# Nanobody variants against a Streptomyces zinc-ribbon domain-containing protein

A tryptophan set in a loop is the most distinctive residue of the site examined here. The target is a zinc-ribbon domain-containing protein from Streptomyces, possibly a single domain of it, and the binder is a nanobody (VHH).

Target sequence: MGYELRAQYAEGASPSSAGPLLEIWHMTEEGETQALCGRRLDPAAWTQPSTAWGTPAADPFCRECGVRYLRMGVG

Starting binder sequence: QLQLVESGGGLVQAGGSLRLSCTASGSSNAMGWFRQGPGKEREFVASILTITGSTYYVDSVKGRFTISRDNAKNTLYLQMNSLKSEDTAVYYCAAVTPVGGILVYHWGKGTRVTVSS

All structures and binding effects are a prediction model's estimates, presumably reasonable but not measured. Numbering is sequential along each chain and follows no antibody scheme. Every change is in the binder, and each variant is compared with the parent sequence, the best design up to that point.

## 1. N29M + P98L + I102Y

Of the starting sequence and the N29M + P98L + I102Y variant, the better predicted binder is the starting sequence. The variant offers larger, mostly nonpolar side chains, but neither binder is placed reliably on the target, so contacts cannot explain the difference.

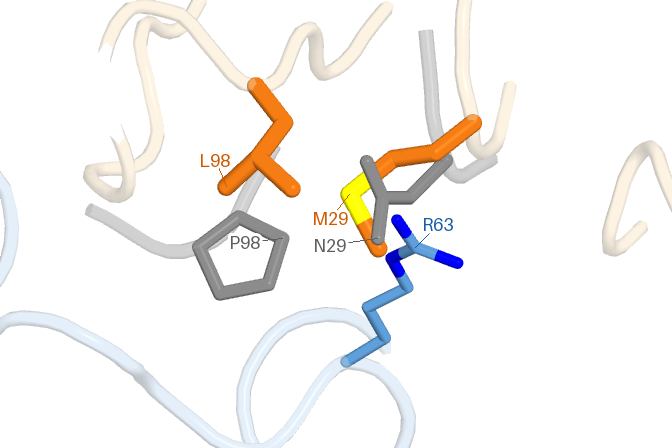
P98L and N29M near target Arg63, with the old binder laid onto the new pose, old side chains in gray, new ones in orange and the target in blue. The close-ups each come from a single predicted structure, whose polar contacts are dashed; some don't hold up in repeat predictions, and the text doesn't count them.

## 2. Y56L + V96W + Y105R

For Y56L + V96W + Y105R, the computed result is weaker binding. Two binder tyrosines give way to an aliphatic and a basic residue, and position 96 gains an indole. The binding geometry remains uncertain, and the starting sequence is kept.

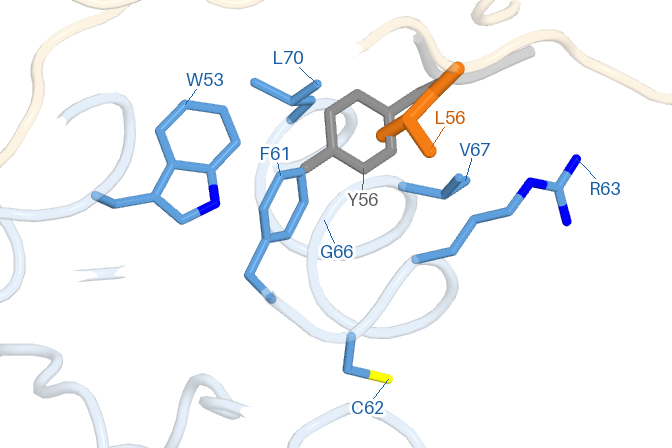
Y56L with target residues including Trp53, Phe61 and Arg63.

## 3. V96W + P98F + Y105R

The predicted verdict on V96W + P98F + Y105R is greatly improved binding, and this variant becomes the parent sequence. A well-defined complex now appears. Binder Trp96 rests against target Leu70 and hydrogen-bonds to its backbone, while binder Phe98 lies among target Ser50, Thr51, Trp53 and Tyr69. Binder Arg105 hydrogen-bonds to the backbone of target Leu70, Arg71, Gly73 and Gly75, and its main chain pairs with target Val74.

Arginine plausibly suits this spot because the end of a helix exposes carbonyl oxygens to hydrogen-bond donors. V96W and Y105R also occur in the unsuccessful variant 2, so the gain appears to depend on the combination.

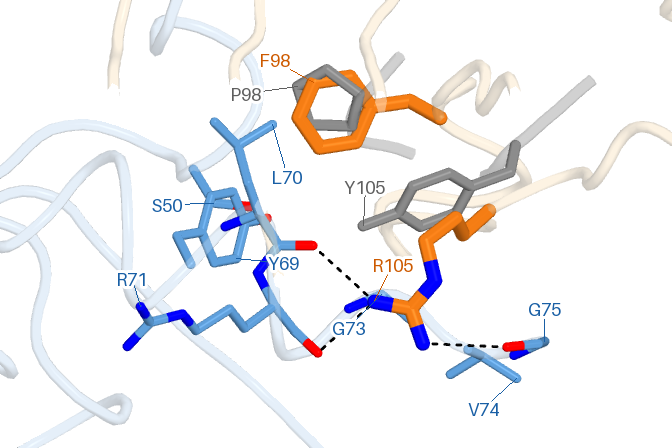
Y105R and P98F with target Ser50, Tyr69, Leu70, Arg71 and Gly73 to Gly75.

## 4. S47M + L103A + R105V

With S47M + L103A + R105V in place, the nanobody is expected to bind far worse, and its placement becomes uncertain. In the parent sequence, Ser47 only grazes target Leu70, but Leu103 sits against target Tyr69 and Gly73. Alanine probably underfills that space, and valine cannot supply the side-chain hydrogen bonds of binder Arg105.

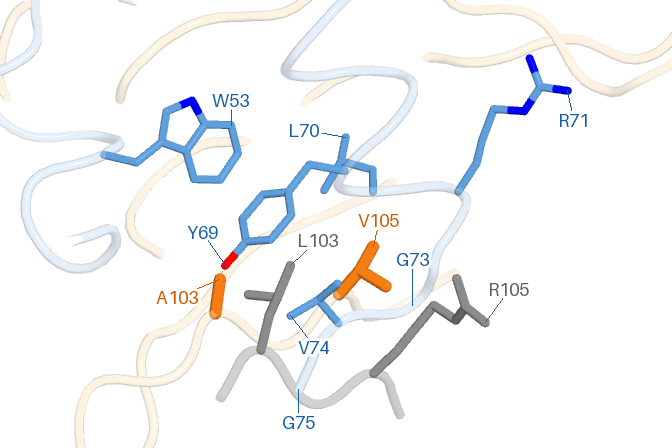
R105V and L103A with target residues including Tyr69, Leu70 and Gly73.

## 5. L49F + T50R + V104Q

Between L49F + T50R + V104Q and the parent sequence, the prediction strongly favors the parent. Binder Phe49 keeps the leucine's contact with target Trp53 and adds Gly54. Binder Gln104 meets target Val74 more fully than valine does, and binder position 50 still has no steady partner. Binder Ile51 loses target Thr55, perhaps because the bulkier residues nearby displace its loop.

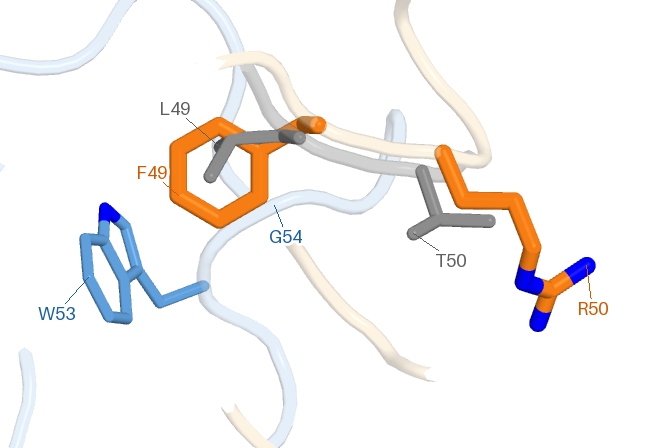
L49F and T50R with target Trp53 and Gly54.

## 6. N29K + S54T + F98Y

Weaker binding is computed for N29K + S54T + F98Y. Unlike the asparagine, binder Lys29 reaches the target, hydrogen-bonding to the backbone of Thr51 and Trp53, while binder Thr54 merely brushes target Arg63. Binder Tyr98 trades much of the phenylalanine's packing for hydrogen bonds to target Tyr69 and the Ser50 backbone. The new bonds may not repay the cost of shedding water, even though binder Lys62 also moves away from the like-charged target Arg63.

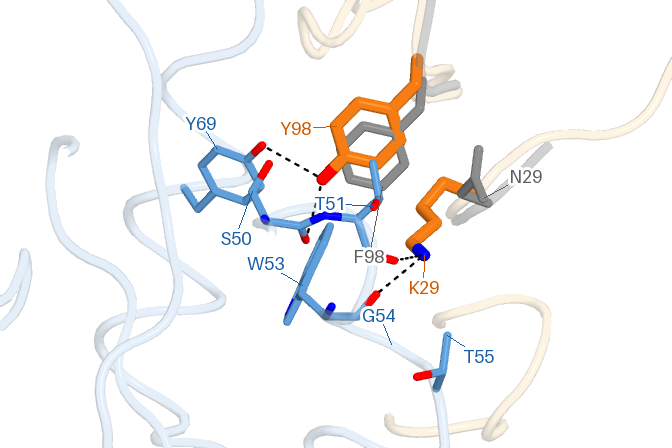
F98Y and N29K with target residues including Ser50, Thr51, Trp53 and Tyr69.

## 7. Y56E + W96Y + L103Y

The modelled verdict on Y56E + W96Y + L103Y is much worse binding, with no dependable complex. In the parent sequence, Tyr56 hydrogen-bonds to target Trp53 and covers Arg63, Gly66, Val67 and Leu70, a largely nonpolar patch that probably suits glutamate poorly. The binder residues holding target Leu70 and Tyr69 change too, so the cause cannot be isolated.

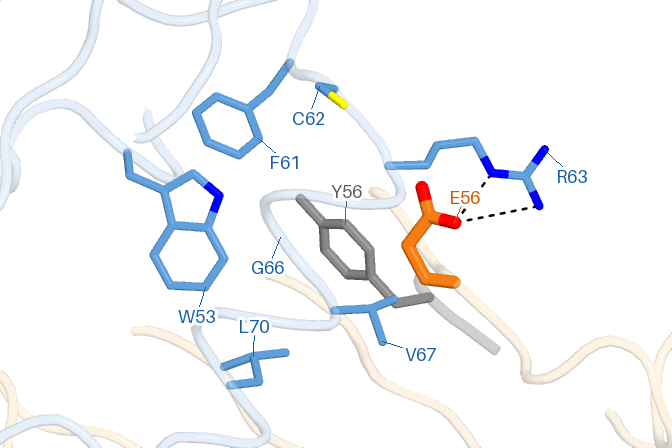
Y56E with target residues including Trp53, Arg63, Val67 and Leu70.

## 8. N29H + S54T + Y56L

Carrying N29H + S54T + Y56L, the nanobody is predicted to bind better, and this variant becomes the parent sequence. Two previously idle binder positions engage: His29 lies against target Trp53 and Gly54 and hydrogen-bonds to the Trp53 backbone, and Thr54 meets target Phe61. Binder Leu56 gives up the tyrosine's hydrogen bond and its contact with target Leu70, but nestles among target Trp53, Phe61, Arg63, Gly66 and Val67.

Binder Leu49 also gains target Phe61 and binder Leu103 gains target Leu70, although binder Phe98 leaves target Trp53. The smaller leucine may let the surfaces settle closer, but its effect is not tested alone, and the same change does not rescue variant 2.

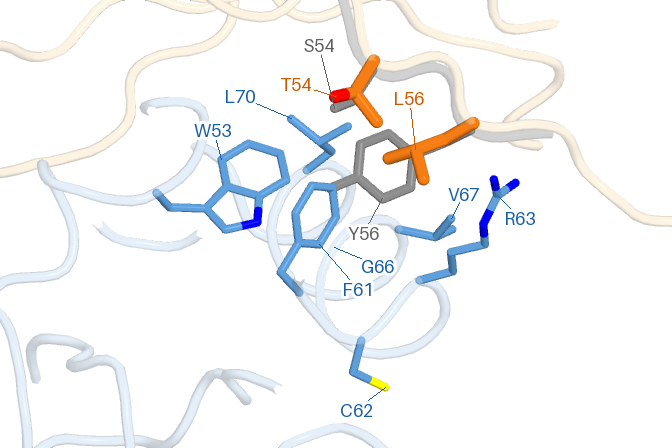
Y56L and S54T with target residues including Trp53, Phe61, Arg63 and Val67.

## 9. L56F + W96R + I102L

Of the parent sequence and L56F + W96R + I102L, the parent is by far the better predicted binder. The variant has no trustworthy placement. Phenylalanine may crowd the space that binder Leu56 fills, and arginine puts a charge where an indole covers target Leu70. I102L, beside target Val74, is chemically the mildest change.

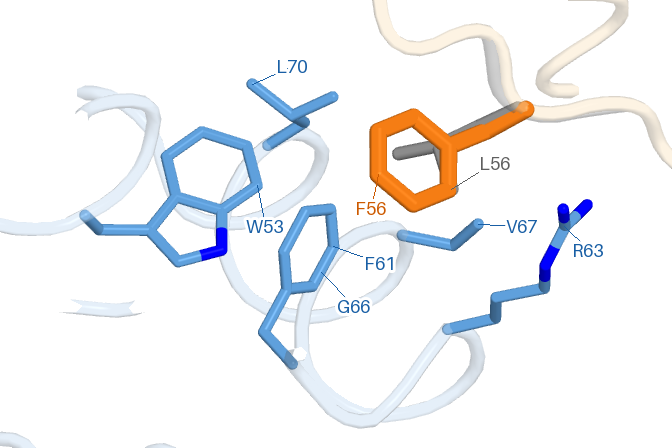
L56F, with the variant laid onto the parent's pose, near target Trp53, Phe61 and Val67.

## 10. F98K + G101A + V104I

F98K + G101A + V104I gives much weaker computed binding. Binder Lys98 hydrogen-bonds to the backbone of target Thr51 and Trp53, replacing the ring's packing against Ser50, Thr51 and Tyr69. The main chain of binder Ala101 bonds to target Tyr69, and position 104 stays marginal. Binder Phe44, Ile51 and Ile102 lose target Leu70, Thr55 and Val74, respectively, suggesting that the added polar contacts do not offset the lost packing.

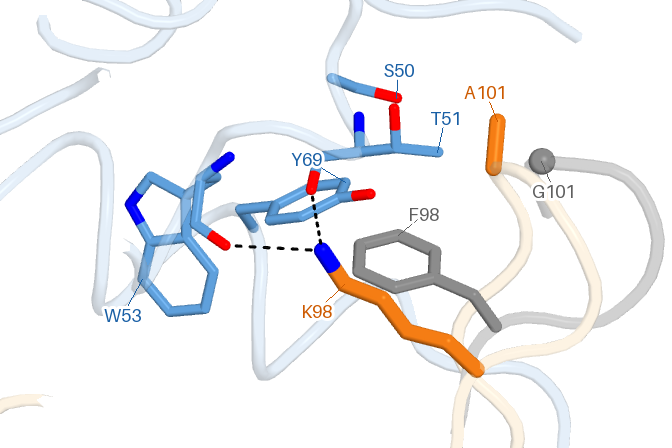
F98K and G101A with target Ser50, Thr51, Trp53 and Tyr69.

## 11. T52E + W96Y + L103M

For T52E + W96Y + L103M, predicted binding is sharply worsened. Local contacts explain little: binder Glu52 adds target Pro56, binder Tyr96 holds target Leu70 as tryptophan does, and binder Met103 loses only target Gly73. The fit may loosen more widely, since binder His29, Ile51 and Phe98 part from target Gly54, Thr55 and Tyr69, respectively.

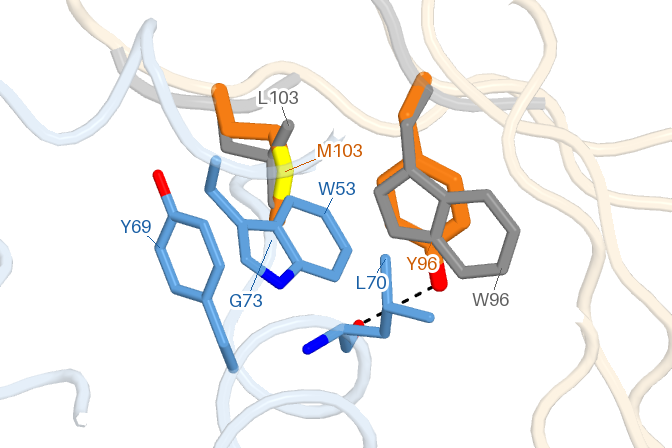
L103M and W96Y with target Trp53, Tyr69, Leu70 and Gly73.

## 12. A30I + T55S + L103K

With A30I + T55S + L103K in place, binding is expected to be far poorer, and no clear arrangement emerges. Binder Ala30 and Thr55 only skim the target in the parent sequence, whereas binder Leu103 lies against target Tyr69, Leu70 and Gly73. Burying a lysine there is probably costly, though added bulk at position 30 may also interfere.

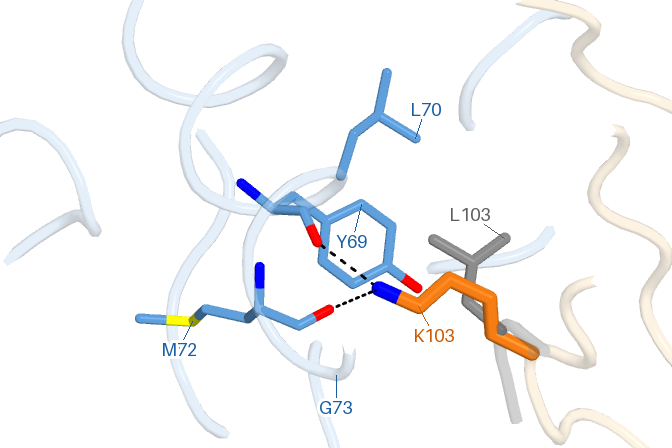
L103K with target Tyr69, Leu70, Met72 and Gly73.

## 13. H29K + L49F + L56Y

Set against H29K + L49F + L56Y, the parent sequence is much the better modelled binder. Binder Lys29 and Phe49 both retain target Trp53, but the restored Tyr56 touches only target Arg63 and Val67. Binder positions 49, 54 and 56 all lose target Phe61, which plausibly breaks up a nonpolar cluster. Binder Ile51 also leaves target Thr55.

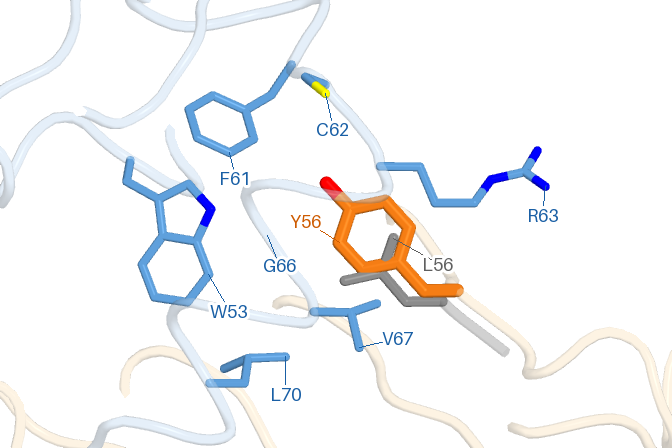
L56Y with target residues including Trp53, Phe61, Arg63 and Val67.

## 14. H29Y + T52S + R105V

The computation for H29Y + T52S + R105V indicates much weaker binding and leaves the complex undefined. Valine cannot reproduce the side-chain hydrogen bonds of binder Arg105. The other changes alter the binder residues lying on target Trp53, Gly54 and Thr55, so both ends of the interface may suffer together.

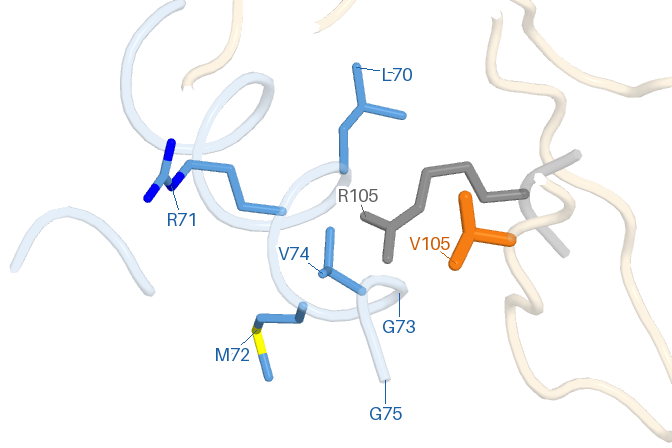
R105V with target Leu70 through Gly75.

## 15. L49V + T52Y + G101L

The predicted verdict on L49V + T52Y + G101L is worsened binding. Binder Tyr52 spreads from target Thr55 onto Gly54 and Pro56, binder Leu101 stays peripheral, and binder Asp59 gains a salt bridge to target Arg63. Losses may outweigh these gains: binder Val49 exchanges target Phe61 for Gly54, and binder His29, Phe44 and Ile51 release target Gly54, Arg71 and Thr55, respectively.

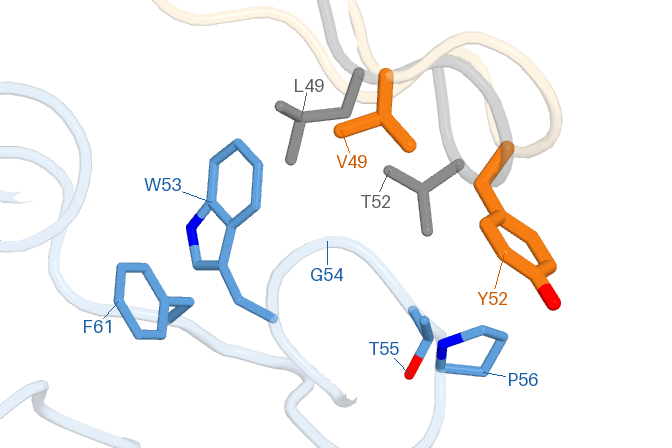
T52Y and L49V with target Trp53 through Pro56 and Phe61.

## 16. A30D + L56N + R105W

Bearing A30D + L56N + R105W, the nanobody is predicted to bind far worse and cannot be positioned with confidence. Aspartate brings a charge near target Leu70, and asparagine puts an amide where leucine meets target Trp53 and Phe61. Tryptophan has fewer hydrogen-bond donors than binder Arg105. Any of these could contribute.

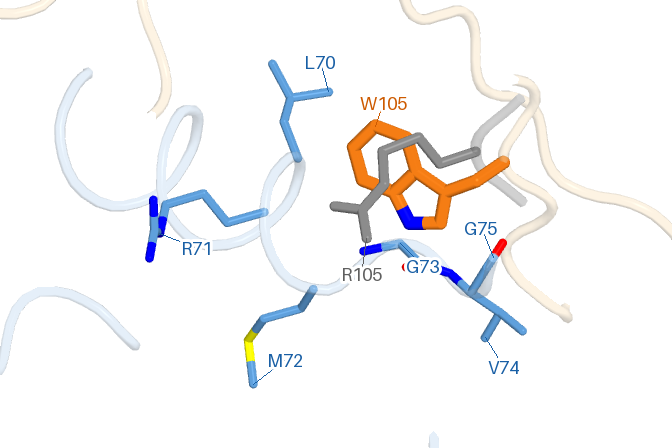
R105W, with the variant laid onto the parent's pose, beside target Leu70 through Gly75.

## 17. I51L + V104Y + R105V

Of I51L + V104Y + R105V and the parent sequence, the better predicted binder is the parent. Binder Leu51 keeps target Thr55, and binder Tyr104 leans on target Val74 as binder Ile102 leaves it. Binder Val105 touches target Gly73 and Gly75 and preserves the main-chain bond to Val74. The complex can thus form without arginine, but the missing side-chain hydrogen bonds are a likely cost.

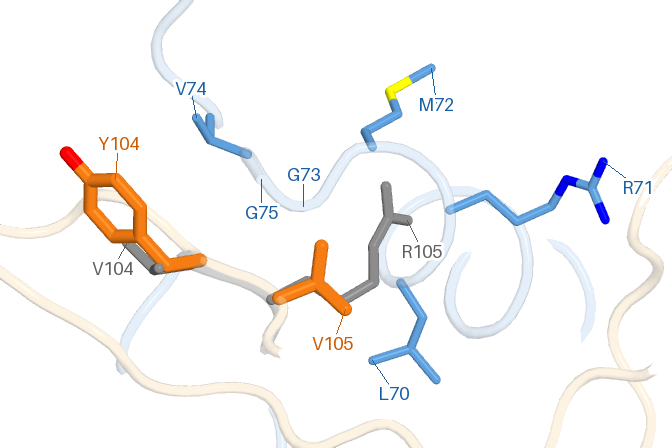
R105V and V104Y with target Leu70 through Gly75.

## 18. I51L + F98Y + R105I

Computed binding is weaker for I51L + F98Y + R105I. Binder Leu51 adds target Pro56, and binder Tyr98 again swaps packing for hydrogen bonds to target Ser50 and Tyr69. Binder Ile105 scarcely reaches target Gly73 and keeps none of the arginine's bonds. Binder Phe44 and Leu103 also lose target Leu70, suggesting a looser hold on the helix end.

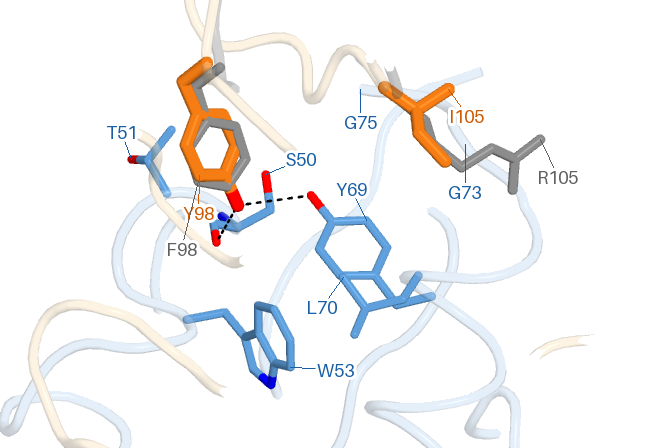
R105I and F98Y with target residues including Ser50, Tyr69 and Gly73.

## 19. H29K + L56Y + T97N

The modelled verdict on H29K + L56Y + T97N is poorer binding. Binder Lys29 loses the histidine's contacts, and position 97 has no steady partner before or after. Binder Tyr56 gains target Leu70 but gives up Trp53 and Phe61. Binder Leu49 and Thr54 also lose target Phe61, echoing variant 13 and supporting the inference that tyrosine keeps this cluster from closing.

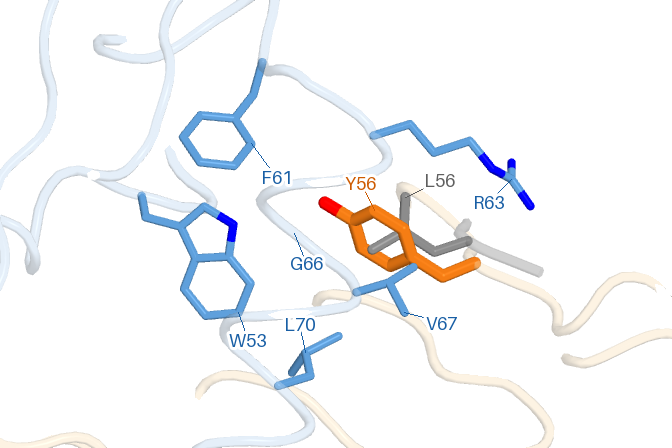
L56Y with target residues including Trp53, Phe61 and Leu70.

## The final design

The best design is variant 8, which carries N29H + S54T + Y56L + V96W + P98F + Y105R relative to the start. Its predicted binding is far better than that of the starting sequence, and its interface is modelled with confidence.

Final binder sequence: QLQLVESGGGLVQAGGSLRLSCTASGSSHAMGWFRQGPGKEREFVASILTITGTTLYVDSVKGRFTISRDNAKNTLYLQMNSLKSEDTAVYYCAAWTFVGGILVRHWGKGTRVTVSS

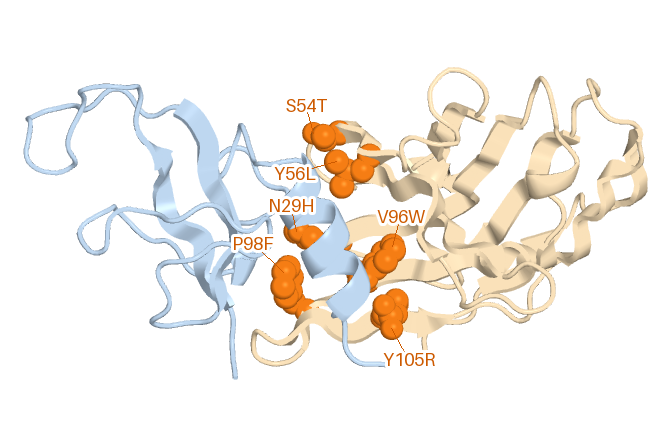
The whole final complex, with the target in pale blue, the binder in pale orange and the side chains that differ from the start as orange spheres.

## What the target wants from a binder

The predictions favor close nonpolar packing combined with hydrogen bonds to the target's backbone. Because every variant bundles several changes, the preferences at single positions are inferences.

At the helix end and tail, target Leu70 to Gly75, the favored binder has arginine at 105 as a hydrogen-bond donor, tryptophan at 96 over Leu70, and leucine at 103 against Tyr69. The unchanged binder residues Phe44, Ile102 and Trp107 support this region.

Around target Trp53 and Phe61, the predictions favor leucines at binder positions 49 and 56, flanked by His29 and Thr54. Binder Phe98 supplies a nonpolar ring beside target Tyr69, while binder Ile51 and Thr52 hold target Thr55.

The predictions argue against charged or strongly polar residues at binder positions 56, 96, 98 and 103, a ring at 49, a ring at 56 once the Phe61 cluster has formed, and any tested replacement for Arg105. Extra hydrogen bonds or a salt bridge are not favored when they come at the expense of this packing.